The target is the IrrE N-terminal-like domain-containing protein.

Target sequence: MTASYNPWRDARDRYPDYLINFKRELPTGMRGCIKGKTIHVCASLTQEARRFTLAHEVCHLDTGILHTGDPRVELMIDRMAARRLITPDEFVDALAWSRRSDHECASELGVDGYTLRVWVQSLNKDERRYITALLRRRGEP

Starting minibinder sequence: DFTLIQVADMEDSNGKKRLNIVLLSKKKGEKYLLYVYRYYKDGTVKRIIINENGEIVSSEVIA

Backbone model:
């Protein structure tokens, strides 16, 4: 049995000294930040983007890597967060329900399209092989 | 060949203070790796290596 990752619960359980603030508007282009013991998530985000953003900020806390503006580092953190939000098994199940529509697949997974694309790009050779095998076993077109 | 990304005093989820040093490693024709060194007050050093895919490929106490 696979349970979906919940970044709010994860943050609450592992970082109880942090406040999570969803009510703050952030500068253009900034979806989240950490200031002191507060994780700020931009108030204007959709639910799916909010979920991803919180997961992303938790990954910053887990690694101890600060927001430095380096796009290579931020993309690596994005990928780490996406890998928590989506497992290969969940993806295969979501494709089965969505009949392979990317938009419907992302919605079924509770993520936005950006998160799904980042996740796909993060897959290693073994994971791609595993997913392919699962899809063939299910007979998915 | 390393790029220094960060040197910062930090605190883990248990309140334990550490020095966090982050390096980005790139060799010609190779994918980027992030090296995260955590230096604790008791002399413990932990190293985490993260690849371009956001995978933790190594996490170990090295001192």
């Amino acid at each position: 049995m696979t349970a979906s990752y919940n970044p709010w619960r994860d943050a609450r359980d592992r970082y109880p000294d942090y406040l999570i603030n969803f009510k703050r508007e952030l500068p253009t282009g900034m979806r989240g930040c950490i200031k002191g013991k507060t994780i700020h998530v931009c108030a204007s985000l959709t639910q799916e983007a909010r979920r991803f953003t919180l997961a992303h900020e938790v990954c910053h806390l887990d690694t101890g890597i600060l927001h430095t503006g380096d796009p290579r580092v931020e993309l690596m953190i994005d990928r780490m967060a996406a890998r928590r939000l989506i497992t290969p098994d969940e993806f295969v199940d979501a494709l089965a329900w969505s009949r392979r529509s990317d938009h419907e697949c992302a919605s079924e997974l509770g993520v936005d399209g950006y998160t799904l694309r980042v996740w796909v790009q993060s897959l290693n050779k073994d994971e791609r092989r595993y997913i392919t095998a699962l899809l063939r076993r299910r007979g998915e077109p | 060949d390393f790029t220094l990304i960060q040197v910062a005093d930090m605190e883990d989820s248990n309140g334990k203070k550490r020095l966090n040093i982050v390096l980005l490693s790139k060799k010609k024709g190779e994918k980027y790796l992030l090296y995260v060194y955590r230096y604790y007050k008791d002399g413990t050093v932990k190293r985490i290596i993260i690849n371009e895919n956001g995978e933790i490929v190594s996490s170990e106490v090295i001192a």

All structures and binding outcomes described here are computed predictions, not measurements.

## Mutant 1: Q6I+L34P

In the starting design, the first baseline, binder Q6 on strand 1 hydrogen-bonds to the backbone of target G64 and L66 and packs against L66. Binder L34, on strand 3, rests on target V73 and M76. With Q6I+L34P, the binder is predicted to rank far below the baseline. No reliable binding arrangement emerges. Isoleucine cannot form side-chain hydrogen bonds and proline tends to disrupt strands, so either could be responsible.

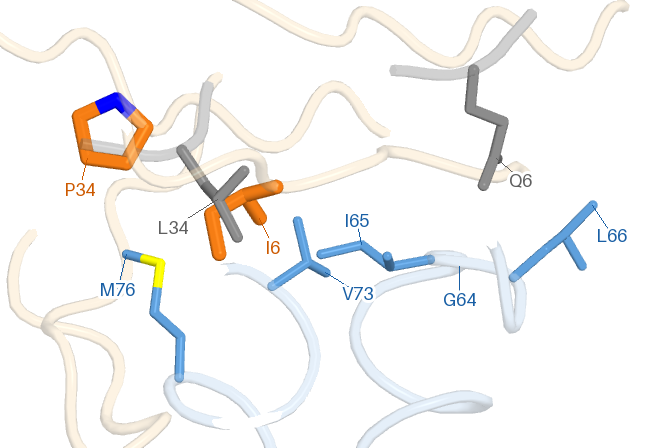
Q6I+L34P laid onto the earlier pose near target G64, L66, V73 and M76, with old side chains gray, new ones orange and target residues blue. The close-ups each come from a single predicted structure, whose polar contacts are dashed; a bond that most other predictions lack is treated as absent in the text.

## Mutant 2: Q6L+N53D

This mutant replaces Q6 along with binder N53, a loop residue lying against target S122. After Q6L+N53D, the binder is expected to hold the target far more loosely than the baseline does. Its placement is uncertain. Losing the amide at position 6 is a plausible cause, although the new charge at 53 may contribute.

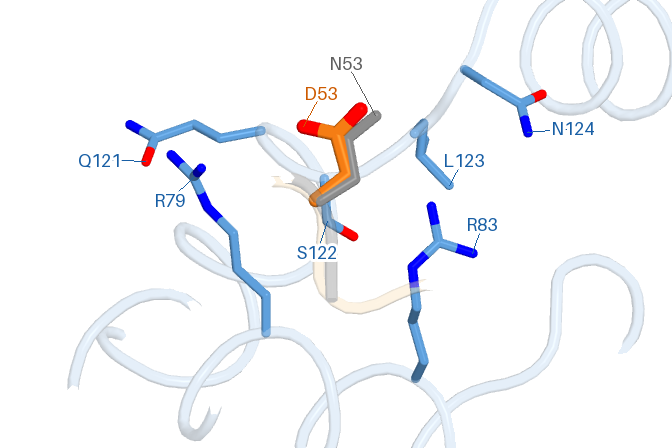
N53D near target R79, R83 and S122.

## Mutant 3: Q6N+R18N

Here Q6 is shortened, and binder R18, which grazes target L61, T63 and G64 from strand 2, loses its charge. The binder with Q6N+R18N is a stronger predicted hit and becomes the baseline. N6 keeps the contacts of Q6, while N18 has no stable partner. Binder Y32 gains a hydrogen bond to the target R72 backbone and binder I50 reaches target M76, though binder N20 loses its bond to G64. The shorter amide may seat the sheet better, but neither substitution is tested alone.

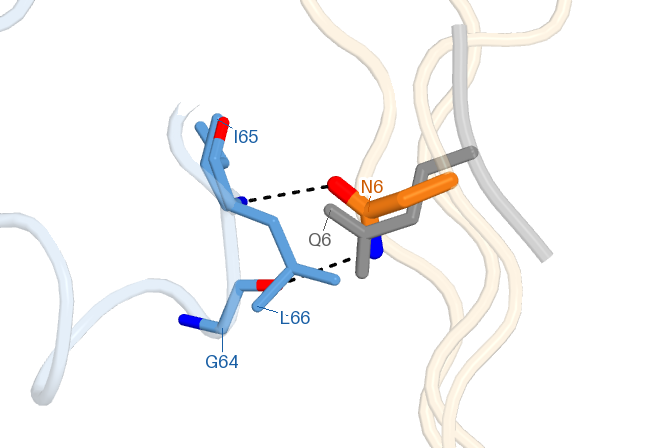
Q6N beside target G64, I65 and L66.

## Mutant 4: I5S+R38K

Binder I5, on strand 1, packs against target V73, and binder R38, on strand 3, hydrogen-bonds to the target D62 backbone. I5S+R38K is likely a large setback. Both interactions fade to glancing contact. Serine offers little hydrophobic surface, and lysine keeps arginine's charge without its reach or bonding geometry, so both may cost binding.

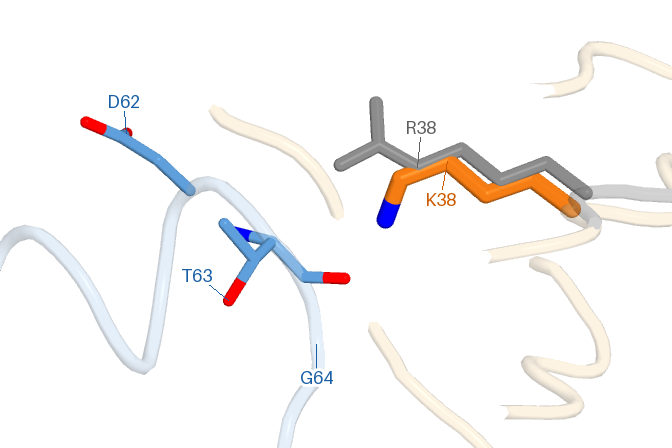
R38K near target D62, T63 and G64.

## Mutant 5: S13E+N20L

Binder S13 lies in a loop against target Y15. Binder N20, on strand 2, now hydrogen-bonds to the target T63 backbone and touches G64. With S13E+N20L, the binder likely ranks well below the baseline. E13 only brushes target R14, and L20 retains just the G64 contact. Binder N6 also loses its hold on target L66, which may outweigh the packing gained by binder L24 and L34.

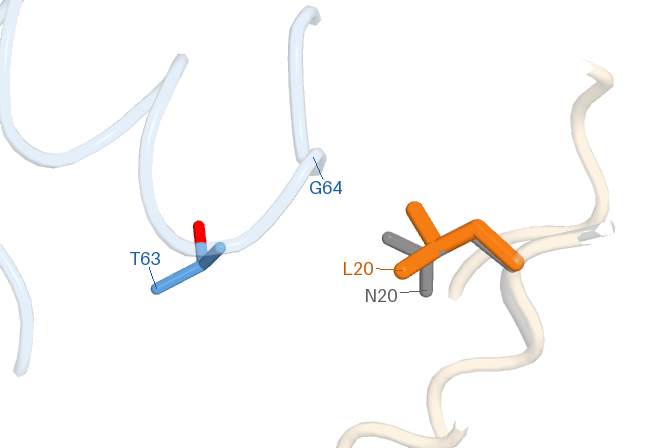
N20L beside target T63 and G64.

## Mutant 6: S13V+N20Q

The same binder residues, facing target Y15 and T63/G64, take different replacements. After S13V+N20Q, the modelled grip is much looser than the baseline's. Q20 bonds to the backbone of both T63 and G64, but V13 scarcely reaches Y15, and binder N6 again loses its bond to L66. A larger side chain at either position may shift strand 1.

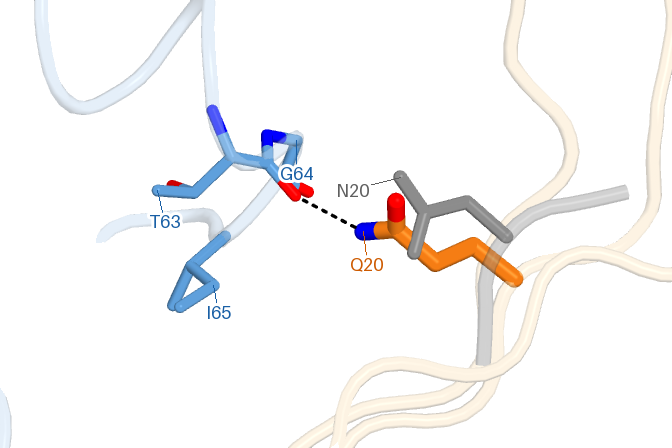
N20Q beside target T63, G64 and I65.

## Mutant 7: G54L

Binder G54 sits in a loop, in light contact with target helix residues M76, R79, M80 and R83. The binder with G54L is a far weaker predicted hit than the baseline. No dependable complex is obtained. Leucine may crowd the helix, or the loop may need a backbone conformation that glycine adopts more easily.

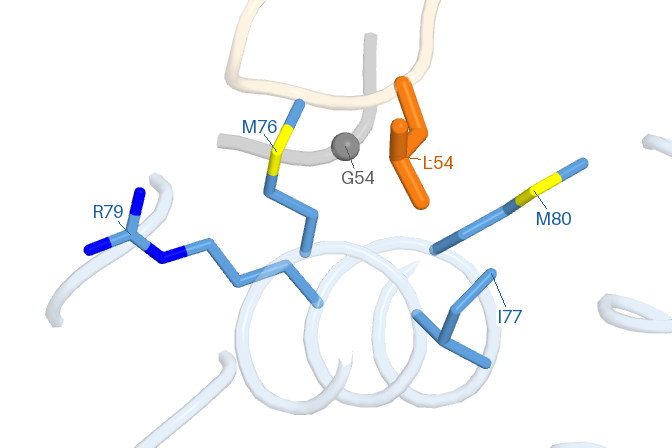
G54L near target M76, R79 and M80.

## Mutant 8: A8F

Binder A8, on strand 1, makes marginal contact with target L66. A8F is likely a major setback. The binder no longer docks convincingly, suggesting that an aromatic ring does not fit where this strand meets the target loop.

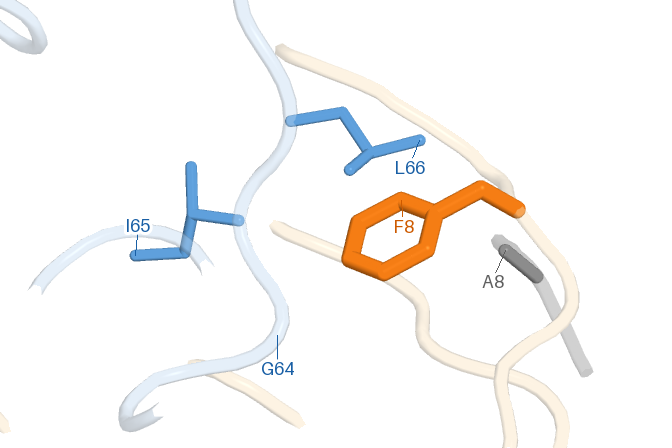
A8F beside target G64, I65 and L66.

## Mutant 9: N51Y+E52Q

Binder N51, on strand 4, skims target M76, and the backbone of binder loop residue E52 hydrogen-bonds to target R79. With N51Y+E52Q, the predicted ranking falls below the baseline. Both contacts persist, and binder N53 gains a bond to the target S122 backbone. The contacts do not explain the decline, though removing a negative charge near R79 could matter.

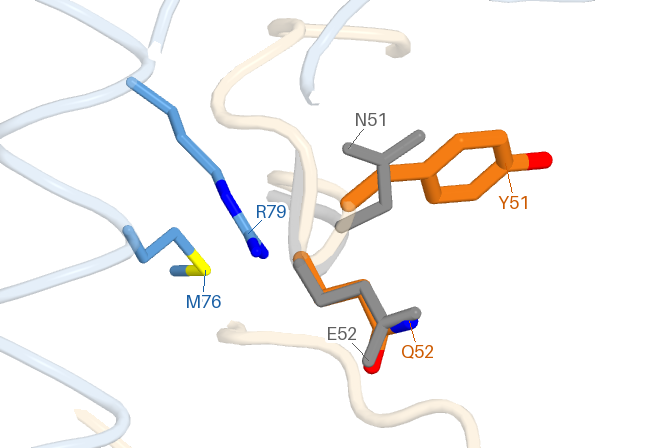
N51Y+E52Q near target M76 and R79.

## Mutant 10: V22Y+Y32R

Binder V22, on strand 2, packs against target I65. Binder Y32, on strand 3, lies along target R72 and bonds to its backbone. After V22Y+Y32R, the binder is predicted to hold on far more loosely than the baseline does. Its position on the target is unresolved. Tyrosine may be too large beside I65, and arginine may be repelled by R72.

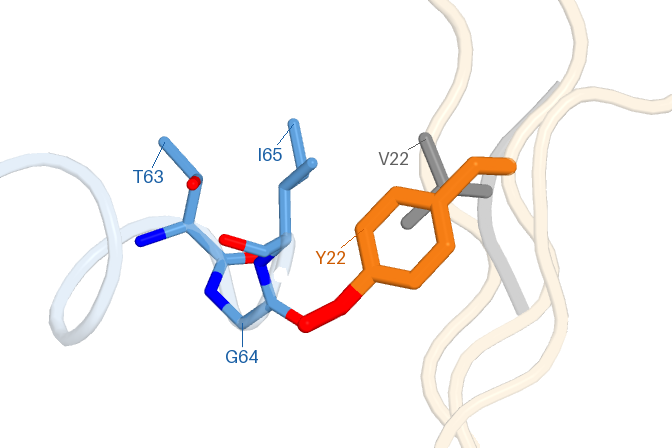
V22Y near target T63, G64 and I65.

## Mutant 11: L34M+E55D

Binder L34 contacts target M76. Binder E55, in a loop, packs against and forms a salt bridge with target R83, hydrogen-bonds to N124 and sits near the like-charged E127. The binder with L34M+E55D is computed to be a much weaker hit than the baseline. M34 reaches target I65, V73 and M76, while D55 keeps only the salt bridge. Lost packing on R83 or methionine's flexibility could be responsible.

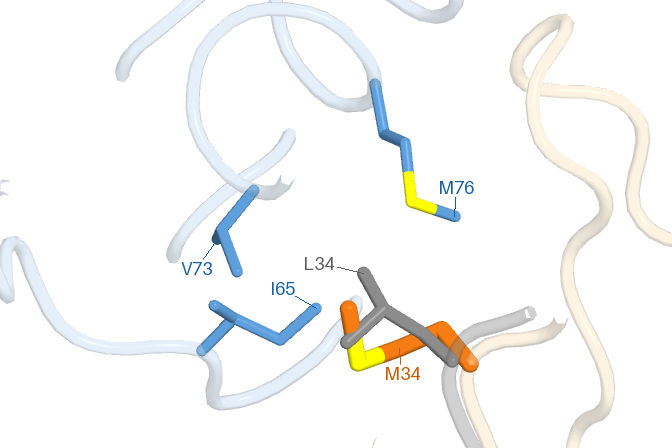
L34M among target I65, V73 and M76.

## Mutant 12: N18Y+N20A

On binder strand 2, N18 has no lasting target contact, while N20 bonds to the target T63 backbone and touches G64. N18Y+N20A is likely an improvement and becomes the baseline. Y18 lightly touches target L61, T63 and G64, and A20 just reaches G64. Binder A8 now packs against target L66 and binder S13 against R14, although Y32 loses its bond to R72. A smaller residue at 20 may let the sheet settle closer, but this pair does not separate the two effects.

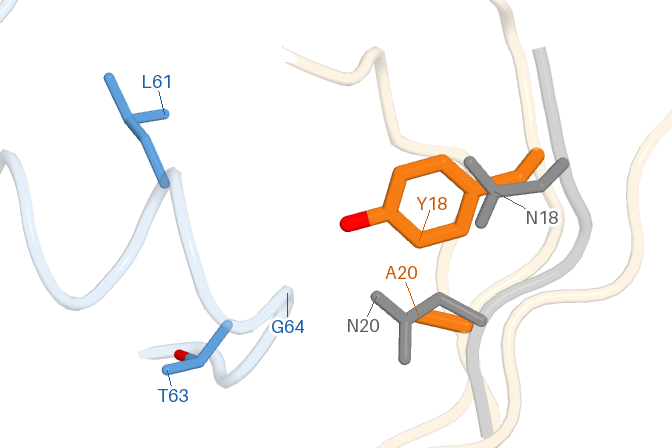
N18Y+N20A near target L61, T63 and G64.

## Mutant 13: N6A

Binder N6 hydrogen-bonds to the backbone of target G64 and L66 and packs against L66. With N6A, the binder likely ranks far below the baseline. A6 merely grazes target T68, and new packing by binder M10 and L34 does not compensate. This single substitution points to the amide as an anchor.

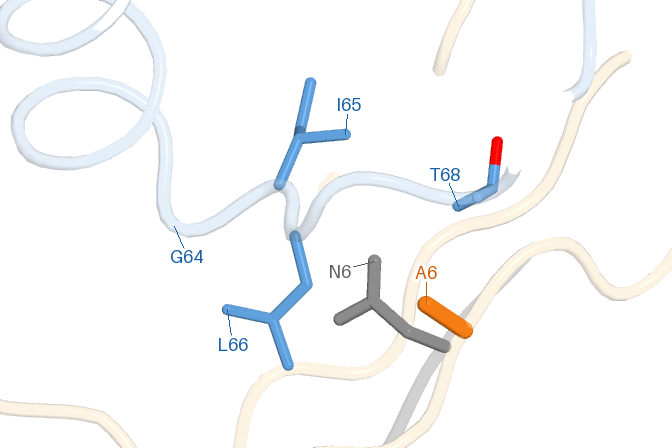
N6A near target G64, L66 and T68.

## Mutant 14: N6K

The same binder asparagine, bridging target G64 and L66, becomes lysine. After N6K, the expected hold is far looser than the baseline's. K6 bonds to the L66 backbone but not to G64, and binder A8 loses its packing on L66. An amide both donates and accepts hydrogen bonds, whereas the lysine side chain only donates, which may explain the difference.

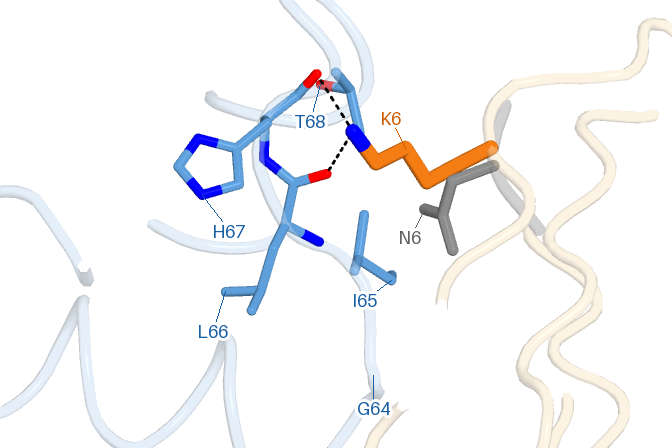
N6K beside target G64, L66 and T68.

## Mutant 15: E55Q

Binder E55 pairs with target R83 and bonds to N124, but lies close to the acidic E127. The binder with E55Q is a stronger predicted hit and becomes the baseline. Q55 still packs against R83, without the salt bridge or the N124 bond, and binder Y32 regains its bond to target R72. Relief of repulsion from E127 plausibly outweighs the lost interactions.

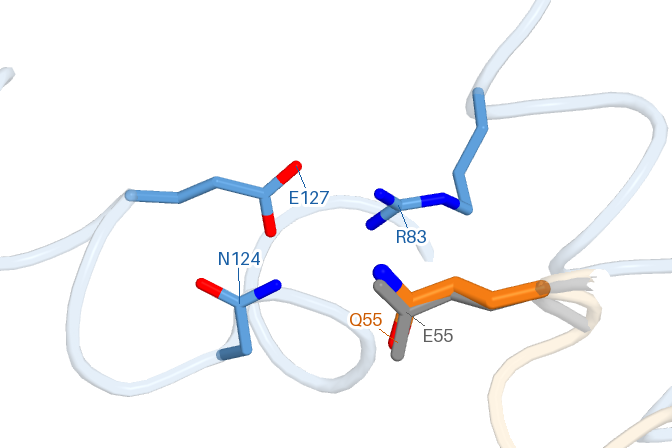
E55Q among target R83, N124 and E127.

## Mutant 16: A20N

Binder A20, which rests against target G64 in the current baseline, reverts to asparagine. A20N is likely a setback. N20 bonds to the backbone of T63 and G64, but binder Y32 loses its bond to target R72 and binder I50 loses contact with M76. Alanine is thus favored in this background, perhaps because its small size allows a better fit elsewhere.

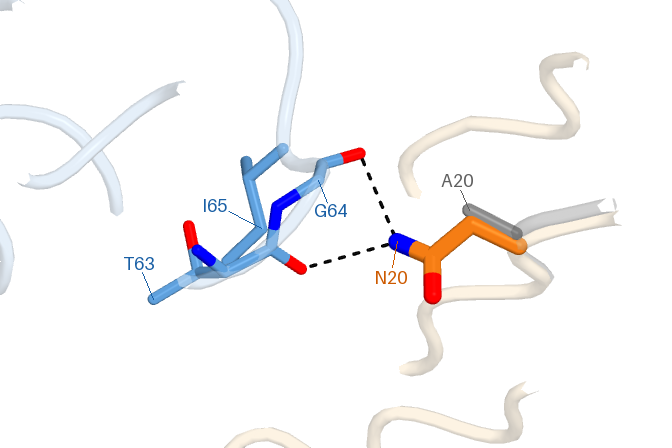
A20N beside target T63, G64 and I65.

## Final design and target preferences

The best design is mutant 15, which differs from the start by Q6N+R18Y+N20A+E55Q. It is predicted to bind far better than the starting design, with a confidently modelled interface.

Final sequence: DFTLINVADMEDSNGKKYLAIVLLSKKKGEKYLLYVYRYYKDGTVKRIIINENGQIVSSEVIA

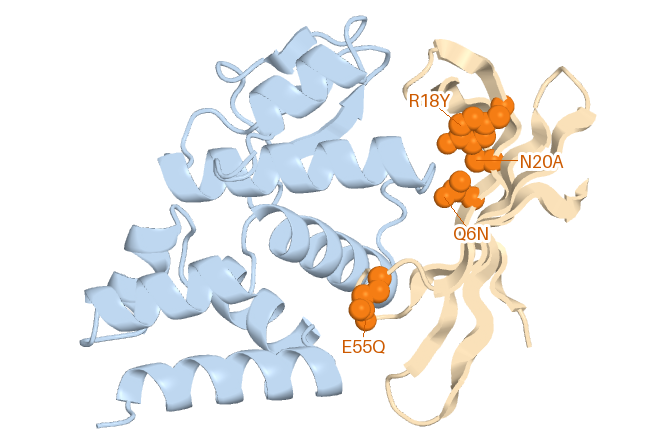
The final complex, with the target pale blue, the binder pale orange and side chains that differ from the start as orange spheres.

The predictions favor an amide at binder position 6, with asparagine in the best design, bonded to the backbone of target G64 and L66. Nearby they favor small residues: alanine at 8 against L66 and at 20 against G64. Hydrophobic binder residues cover the adjoining surface, with V22 and V36 on target I65, I5 and L34 on V73, and L34 and I50 on M76. Binder Y32 and R38 bond to the backbone of target R72 and D62, and S13 rests on R14 and Y15. These residues, like Y18, were changed only in pairs or not at all, so their individual importance is less certain.

At the other end of the interface, the predictions favor glycine at binder position 54 and neutral glutamine at 55, where target R83 lies near E127. They disfavor bulk at 8 or 54, loss of the amide at 6, and added hydrogen bonds at 20 that come at the expense of contacts elsewhere.